A protein surface that mixes charged and nonpolar side chains poses a double problem: a binder must cover the nonpolar groups without stripping water from charges it cannot pair. The target here, an RNA polymerase sequence from the Bacillus cereus group (possibly a single domain), presented such a surface, largely helical, to a nanobody.

Target sequence: MRNVEELKGKSIEELNMPKGTIMLLQQNNVHTLYDLLQKTEDDFMQMVGVPQRRDTEGVHIVKRYFGRKELHLTLLEIEKYKVEYNIQ

Starting nanobody: QVQLVESGGGSVQAGGSLRLSCAASGSISSIRKMGWFRQAPGKEREGVAALLIKYGLTYYADSVKGRFTVSLDNAKNTVYLQMNSLKPEDTALYYCAASRSRTSLLIRPSEVDYWGQGTQVTVSA

Co-folded model of the target and the binder:
Amino acid sequence: MRNVEELKGKSIEELNMPKGTIMLLQQNNVHTLYDLLQKTEDDFMQMVGVPQRRDTEGVHIVKRYFGRKELHLTLLEIEKYKVEYNIQ
Amino acid sequence: QVQLVESGGGSVQAGGSLRLSCAASGSISSIRKMGWFRQAPGKEREGVAALLIKYGLTYYADSVKGRFTVSLDNAKNTVYLQMNSLKPEDTALYYCAASRSRTSLLIRPSEVDYWGQGTQVTVSA
Repeated sequence: MRNVEELKGKSIEELNMPKGTIMLLQQNNVHTLYDLLQKTEDDFMQMVGVPQRRDTEGVHIVKRYFGRKELHLTLLEIEKYKVEYNIQ
Repeated sequence: QVQLVESGGGSVQAGGSLRLSCAASGSISSIRKMGWFRQAPGKEREGVAALLIKYGLTYYADSVKGRFTVSLDNAKNTVYLQMNSLKPEDTALYYCAASRSRTSLLIRPSEVDYWGQGTQVTVSA
């Protein structure tokens, strides 16, 4: 029987999602699959990333937000793990 | 505390269309998702389409993608299922479903908090 505590040792880098979405989650203190499962839809949609872009004029900060596409992909991955670990 | 009332079921020939409606009433402020499940005789109840109300996110079972469309009229608290290009295998009892969950898609029957009574859809060859 699988224990949900095992997910504390599993990185969100195992998720089948774009690297940019994974980095956004990490910037918002989501690092493990256990962390991911503690978040609600509202938590995700409030996440802000601060990616930096460097060019000849200096460092530019471009804010990123968790959008509906990212939410959809993330919820589908969460559903897979809920089924595997029998989480409601 | 939540009532779901379906309507719009019936019989049609293959290739035809139907539009199902589900009116929600009662303590509906806590409902986060609404959608449709179906159950054919001898089969398990399966998710067909769902809508995450706050963010407008929709999903569809692979068997209905491109043919069915779920939508919501917030003013009437009514969710619709537009069913086009109907096939005999779409014959089933269709249930409106609602969930308070803040974390789940409405894919599995175990995620449903409120069920409607069901409306029959029959598609003839």

Residues are numbered sequentially along each chain, not by an antibody convention. At the start, the nanobody's CDR2 loop lay against target Glu41, Asp42, Met45, Arg68, Leu71 and His72, while CDR3 reached Thr40, Glu41, Leu75, Leu76, Glu79, Lys82 and Val83. Each variant was made from the best design so far, called the parent sequence, and compared with it. All structures and changes in binding were computed, and none was confirmed by measurement.

## Variant 1: Leu57Gln

Evaluating Leu57Gln suggested much poorer binding. In the parent sequence, this CDR2 leucine rested against target His72. The variant could not be placed reliably on the target, but a polar amide may have been a poor replacement for a hydrocarbon covering an imidazole ring.

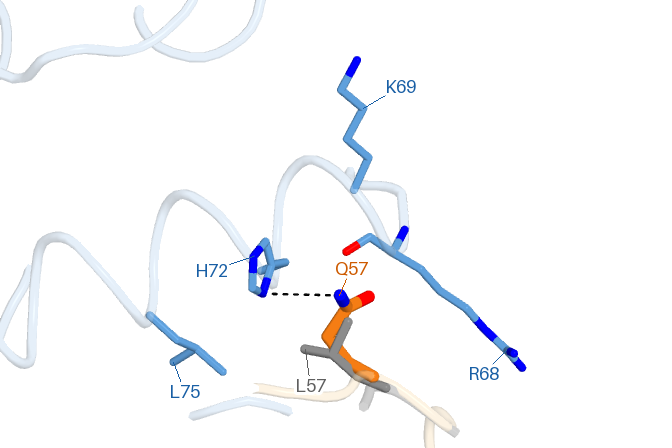
Leu57Gln near target Arg68, His72 and Leu75, with the old side chain gray, the new one orange and target residues blue. Throughout, dashed lines are the polar contacts of just the one model drawn; the text follows the consensus of the predictions, so the two can differ.

## Variant 2: Tyr55Arg and Arg102Phe

With Tyr55Arg and Arg102Phe, the binder was predicted to fall far short of the parent sequence. Tyr55 in CDR2 had lain against target Glu41, Met45 and Leu71, hydrogen bonding to Asp42 and, through backbone, to Arg68. Arg102 in CDR3 had touched target Thr40 and shared a backbone hydrogen bond with Glu41. No dependable complex emerged, and either substitution could have been responsible.

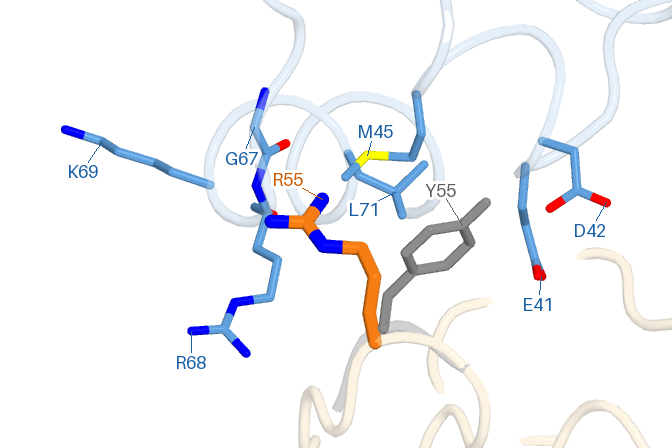
Tyr55Arg laid onto the earlier design's pose, near target Glu41, Asp42, Met45 and Leu71.

## Variant 3: Thr103Trp and Arg108Glu

Together, Thr103Trp and Arg108Glu made for a much worse binder in the model. In CDR3, Thr103 had hydrogen bonded to target Lys82, and Arg108 had formed a salt bridge with Glu79 while touching Val83. The new pose was uncertain. A bulky indole might not have fitted, and a glutamate could have repelled Glu79, but these effects were not separated.

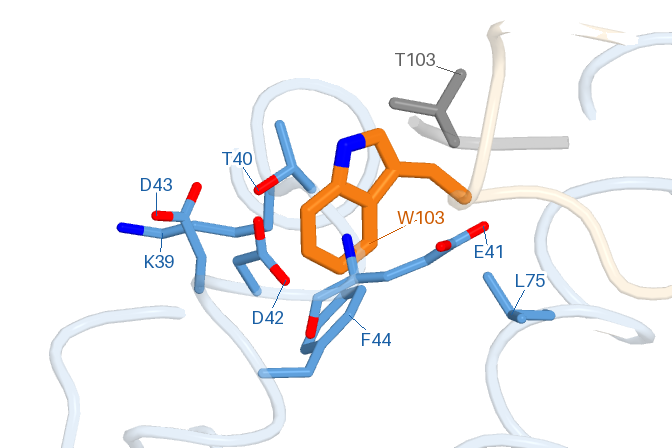
Thr103Trp laid onto the earlier design's pose, near target Thr40, Glu41 and Leu75.

## Variant 4: Leu57Ile

Leu57Ile left predicted affinity about where it was. Isoleucine kept the contact with target His72 and also reached Leu71. Unlike glutamine, it preserved both size and nonpolar character, which probably explained its tolerance. Leucine was retained.

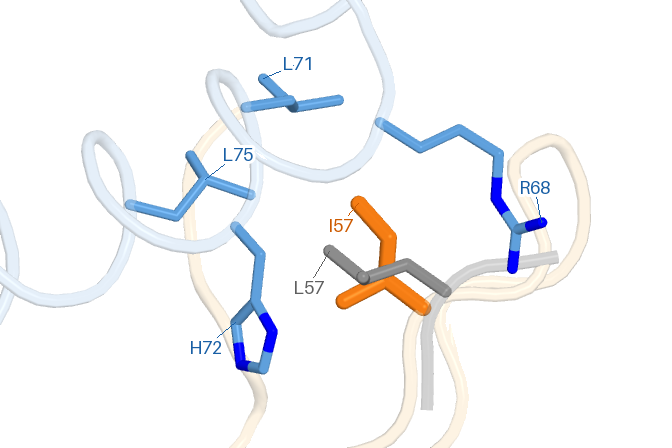
Leu57Ile beside target Leu71 and His72.

## Variant 5: Tyr59Phe

With Tyr59Phe, predicted binding improved. The CDR2 tyrosine had made no persistent contact, whereas phenylalanine settled against target His72 and Leu76. Removing the hydroxyl plausibly made the ring easier to bury there. Binder Thr58 gained a backbone hydrogen bond to His72 and binder Leu105 reached Glu79, although Arg108 left target Val83. This variant became the parent sequence.

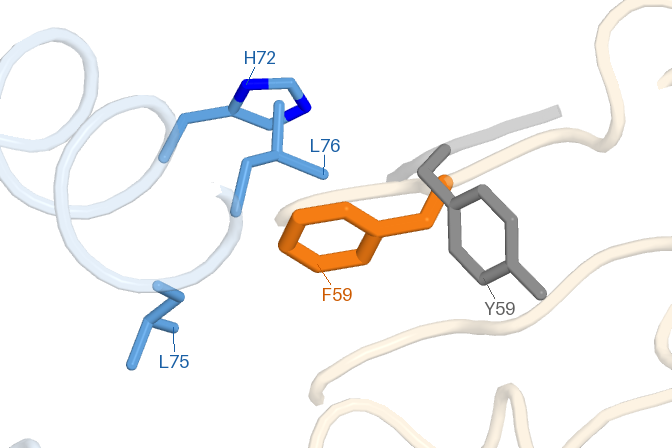
Tyr59Phe beside target His72, Leu75 and Leu76.

## Variant 6: Tyr55Phe

Calculations on Tyr55Phe pointed to far poorer binding, with no reliable pose. Phenylalanine kept the ring that had covered target Met45 and Leu71 but lacked the hydroxyl, the likely partner of Asp42. The same chemical change thus had opposite effects at positions 55 and 59, presumably because only the former hydroxyl had a steady partner.

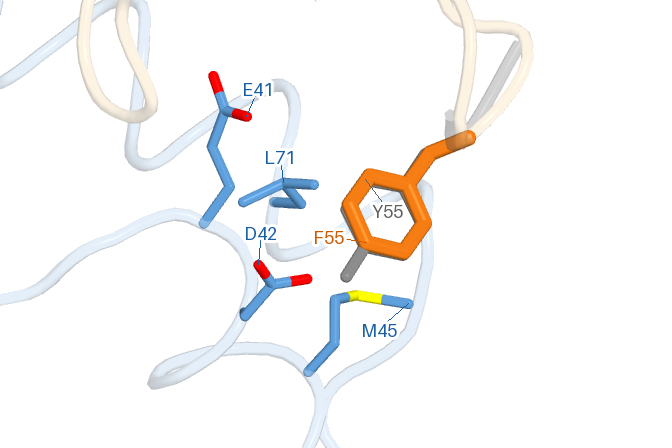
Tyr55Phe near target Glu41, Asp42, Met45 and Leu71.

## Variant 7: Leu52Val and Leu57Phe

Carrying Leu52Val and Leu57Phe, the binder was expected to underperform the parent sequence badly. Leu52 in CDR2 had rested on target Glu41, which the shorter valine only grazed. Leu57 had by now contacted target Arg68, Leu71 and His72; phenylalanine left His72 and extended to Met45 and Gly67.

Binder Thr58 and Phe59 gained contacts with Arg68, but Tyr55 and Gly56 lost their backbone hydrogen bonds to it, and Tyr55 came away from Leu71. The loop appeared to have shifted, though neither substitution could be blamed alone.

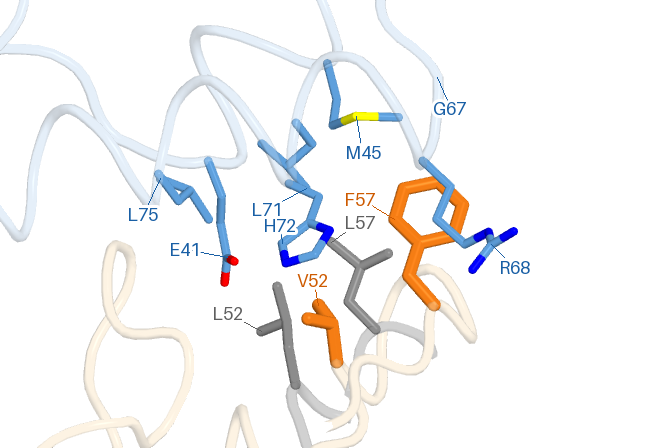
Leu57Phe and Leu52Val near target Glu41, Met45, Arg68, Leu71 and His72.

## Variant 8: Tyr55Glu

Against the target, Tyr55Glu gave a far worse predicted binder, with no well-defined complex. Glutamate removed the aromatic surface and would have brought a negative charge close to target Glu41 and Asp42, a likely source of repulsion.

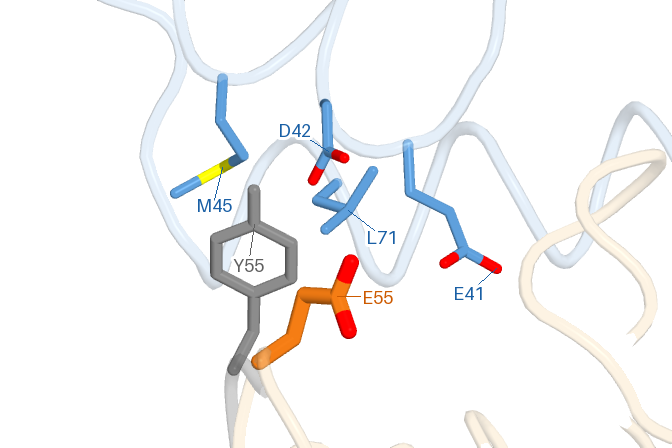
Tyr55Glu laid onto the earlier design's pose, near target Glu41, Asp42 and Met45.

## Variant 9: Phe59Gln

Phe59Gln lowered the computed affinity. Glutamine only brushed target His72 and Leu76, where the ring had sat firmly. Contacts also lapsed between binder Leu57 and target Arg68, Thr103 and Thr40, and Leu105 and Glu79. Since tyrosine too had ranked below phenylalanine, this position seemed to favor a wholly nonpolar side chain.

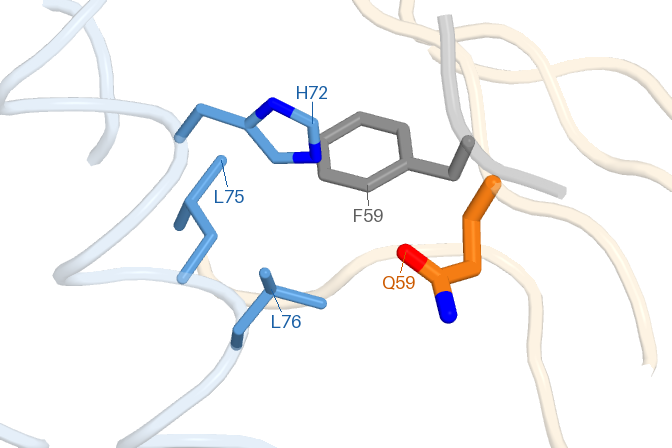
Phe59Gln beside target His72, Leu75 and Leu76.

## Variant 10: Gly56Gln

With Gly56Gln, predicted binding held roughly steady. The CDR2 glycine had made a backbone hydrogen bond to target Arg68, whereas glutamine made only glancing contact. The position evidently had room for a side chain, but the contacts did not explain why losing the bond cost so little. Glycine was kept.

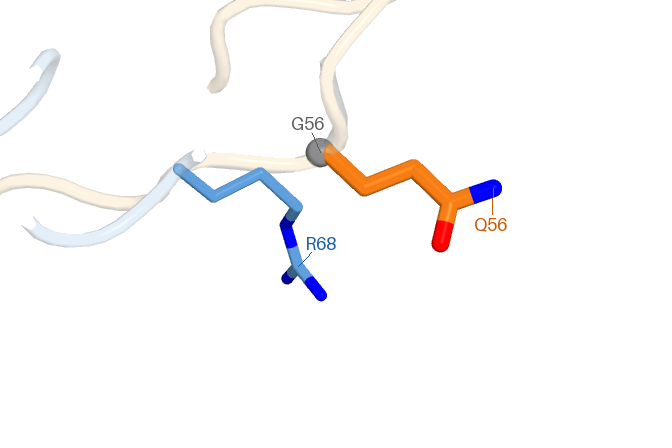
Gly56Gln beside target Arg68.

## Variant 11: Leu105Ile

Modelling Leu105Ile suggested better binding. The CDR3 leucine had touched target Leu75, Leu76 and Glu79, and isoleucine gave up Leu76. Meanwhile, binder Phe59 reached Leu75 and Ser110 hydrogen bonded to target Gln88. Moving the side-chain branch nearer the backbone may have let neighboring residues fit more closely. The substitution joined Tyr59Phe in the parent sequence.

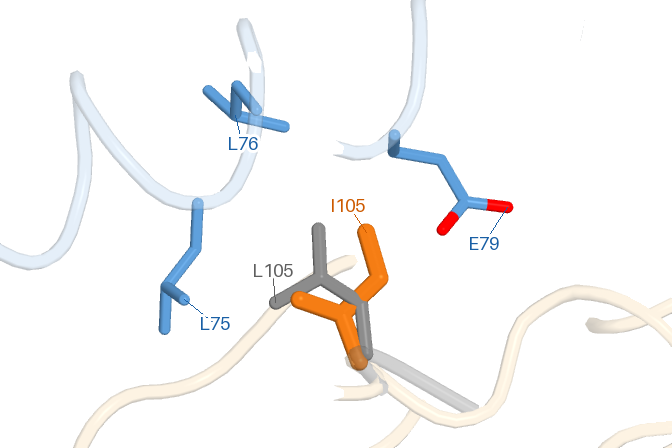
Leu105Ile beside target Leu75, Leu76 and Glu79.

## Variant 12: Tyr55Ile

With Tyr55Ile, the binder was predicted to perform far below the parent sequence, and its placement was unresolved. Isoleucine offered hydrocarbon to target Met45 and Leu71 but no side-chain donor for Asp42. As with phenylalanine, nonpolar character alone appeared insufficient.

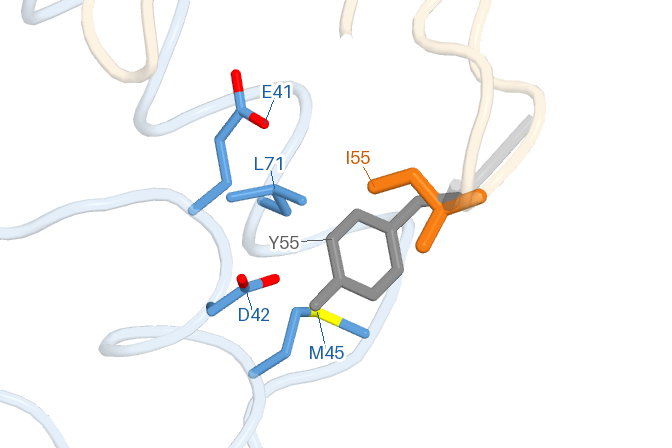
Tyr55Ile laid onto the earlier design's pose, near target Asp42, Met45 and Leu71.

## Variant 13: Tyr55Phe and Ser104Ile

Combining Tyr55Phe with Ser104Ile made for a much worse binder by calculation, again without a trustworthy pose. Ser104 in CDR3 had only skimmed target Glu41 and Lys82. Loss of the tyrosine hydroxyl had already been damaging alone, so the result showed only that Ser104Ile did not rescue it.

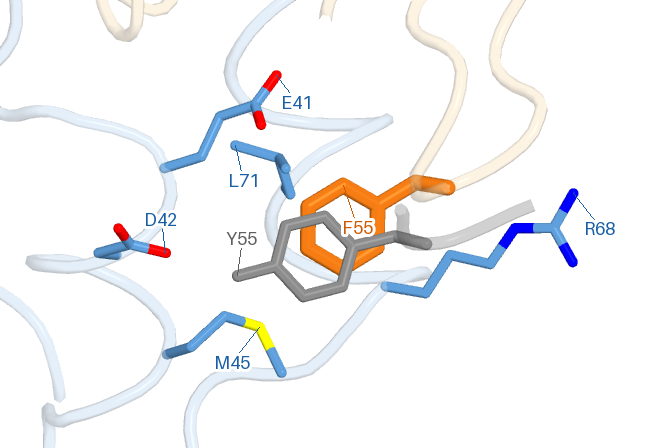
Tyr55Phe near target Glu41, Asp42, Met45, Arg68 and Leu71.

## Variant 14: Leu52Phe

Relative to the parent sequence, Leu52Phe reduced predicted affinity. Phenylalanine kept the leucine's contact with target Glu41 and added Leu75, so the contacts did not explain the decline. The larger ring may have been awkward to accommodate.

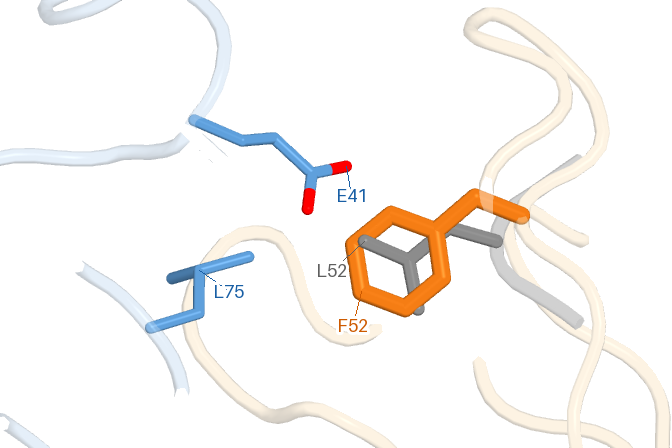
Leu52Phe beside target Glu41 and Leu75.

## Variant 15: Arg108Ile and Glu111Asp

With Arg108Ile and Glu111Asp, computed binding worsened. Arg108, despite lying near the like-charged target Lys82, had paired with Glu79 and hydrogen bonded to the backbone of Ile87. Isoleucine only contacted Val83. At CDR3 position 111, aspartate remained near target Glu79, as glutamate had been.

Binder Thr103 gained a backbone hydrogen bond to target Glu41 and Ile105 reached Leu76, without making up the deficit. The lost salt bridge was a plausible cause, though it was not isolated.

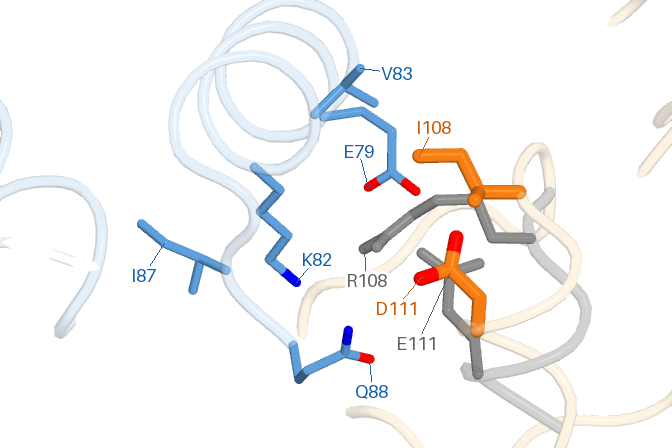
Arg108Ile and Glu111Asp near target Glu79, Lys82, Val83 and Ile87.

## Variant 16: Gly56Ser and Ile107Leu

Evaluation of Gly56Ser with Ile107Leu indicated better predicted binding. Serine preserved the backbone hydrogen bond to target Arg68. In CDR3, Ile107 had only grazed target Glu79, and leucine made no lasting contact. The contacts did not account for the gain, and neither substitution could be credited alone. Both were carried forward.

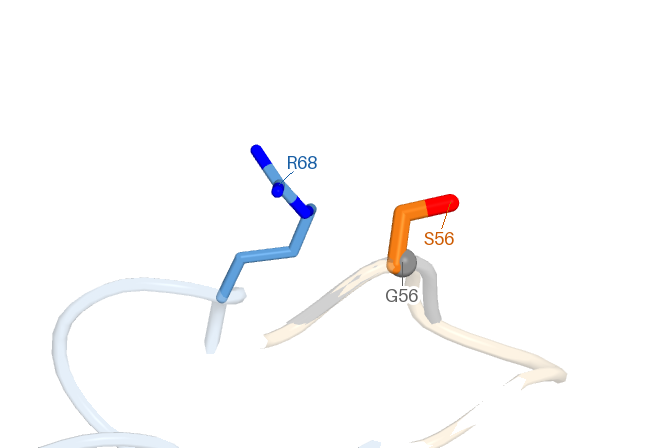
Gly56Ser beside target Arg68.

## What the target asked of a binder

The best design combined Gly56Ser, Tyr59Phe, Leu105Ile and Ile107Leu. It was predicted to bind far better than the starting nanobody, with moderate confidence in its interface.

Final nanobody: QVQLVESGGGSVQAGGSLRLSCAASGSISSIRKMGWFRQAPGKEREGVAALLIKYSLTFYADSVKGRFTVSLDNAKNTVYLQMNSLKPEDTALYYCAASRSRTSILLRPSEVDYWGQGTQVTVSA

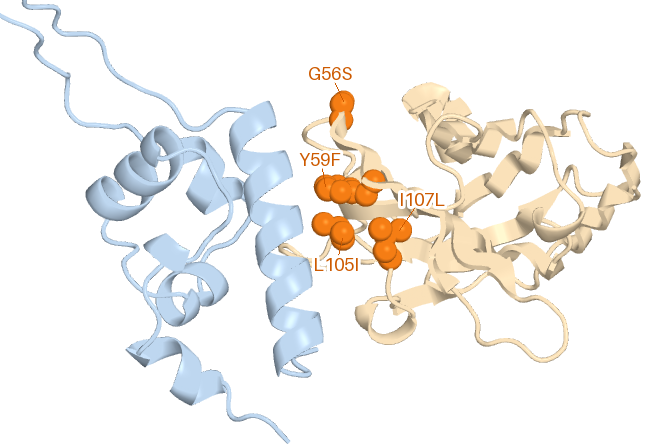
The final complex, with the target pale blue, the binder pale orange and side chains differing from the start as orange spheres.

The predictions favored tyrosine at binder position 55, supplying both a ring for target Met45 and Leu71 and a hydrogen bond to Asp42. Around it, binder Arg32, Lys33 and Lys54 formed salt bridges with the acidic Glu41 and Asp42 pair, although these were never varied. Binder Arg102 and Thr103 held target Thr40, Glu41 and Lys82, and Arg108 paired with Glu79.

Along the target helix from Arg68 to Glu79, the predictions favored nonpolar side chains of particular shapes: leucine or isoleucine at binder position 57, phenylalanine at 59 and isoleucine at 105. Leucine remained preferred at 52, against target Glu41, and Ser56 and Thr58 added backbone hydrogen bonds to Arg68 and His72.

The predictions disfavored every tested replacement of Tyr55, glutamine at 57 or 59, and phenylalanine at 52. With less certainty, because the substitutions came in pairs, they also argued against large rings at 57, 102 or 103 and against removing the positive charge at 108.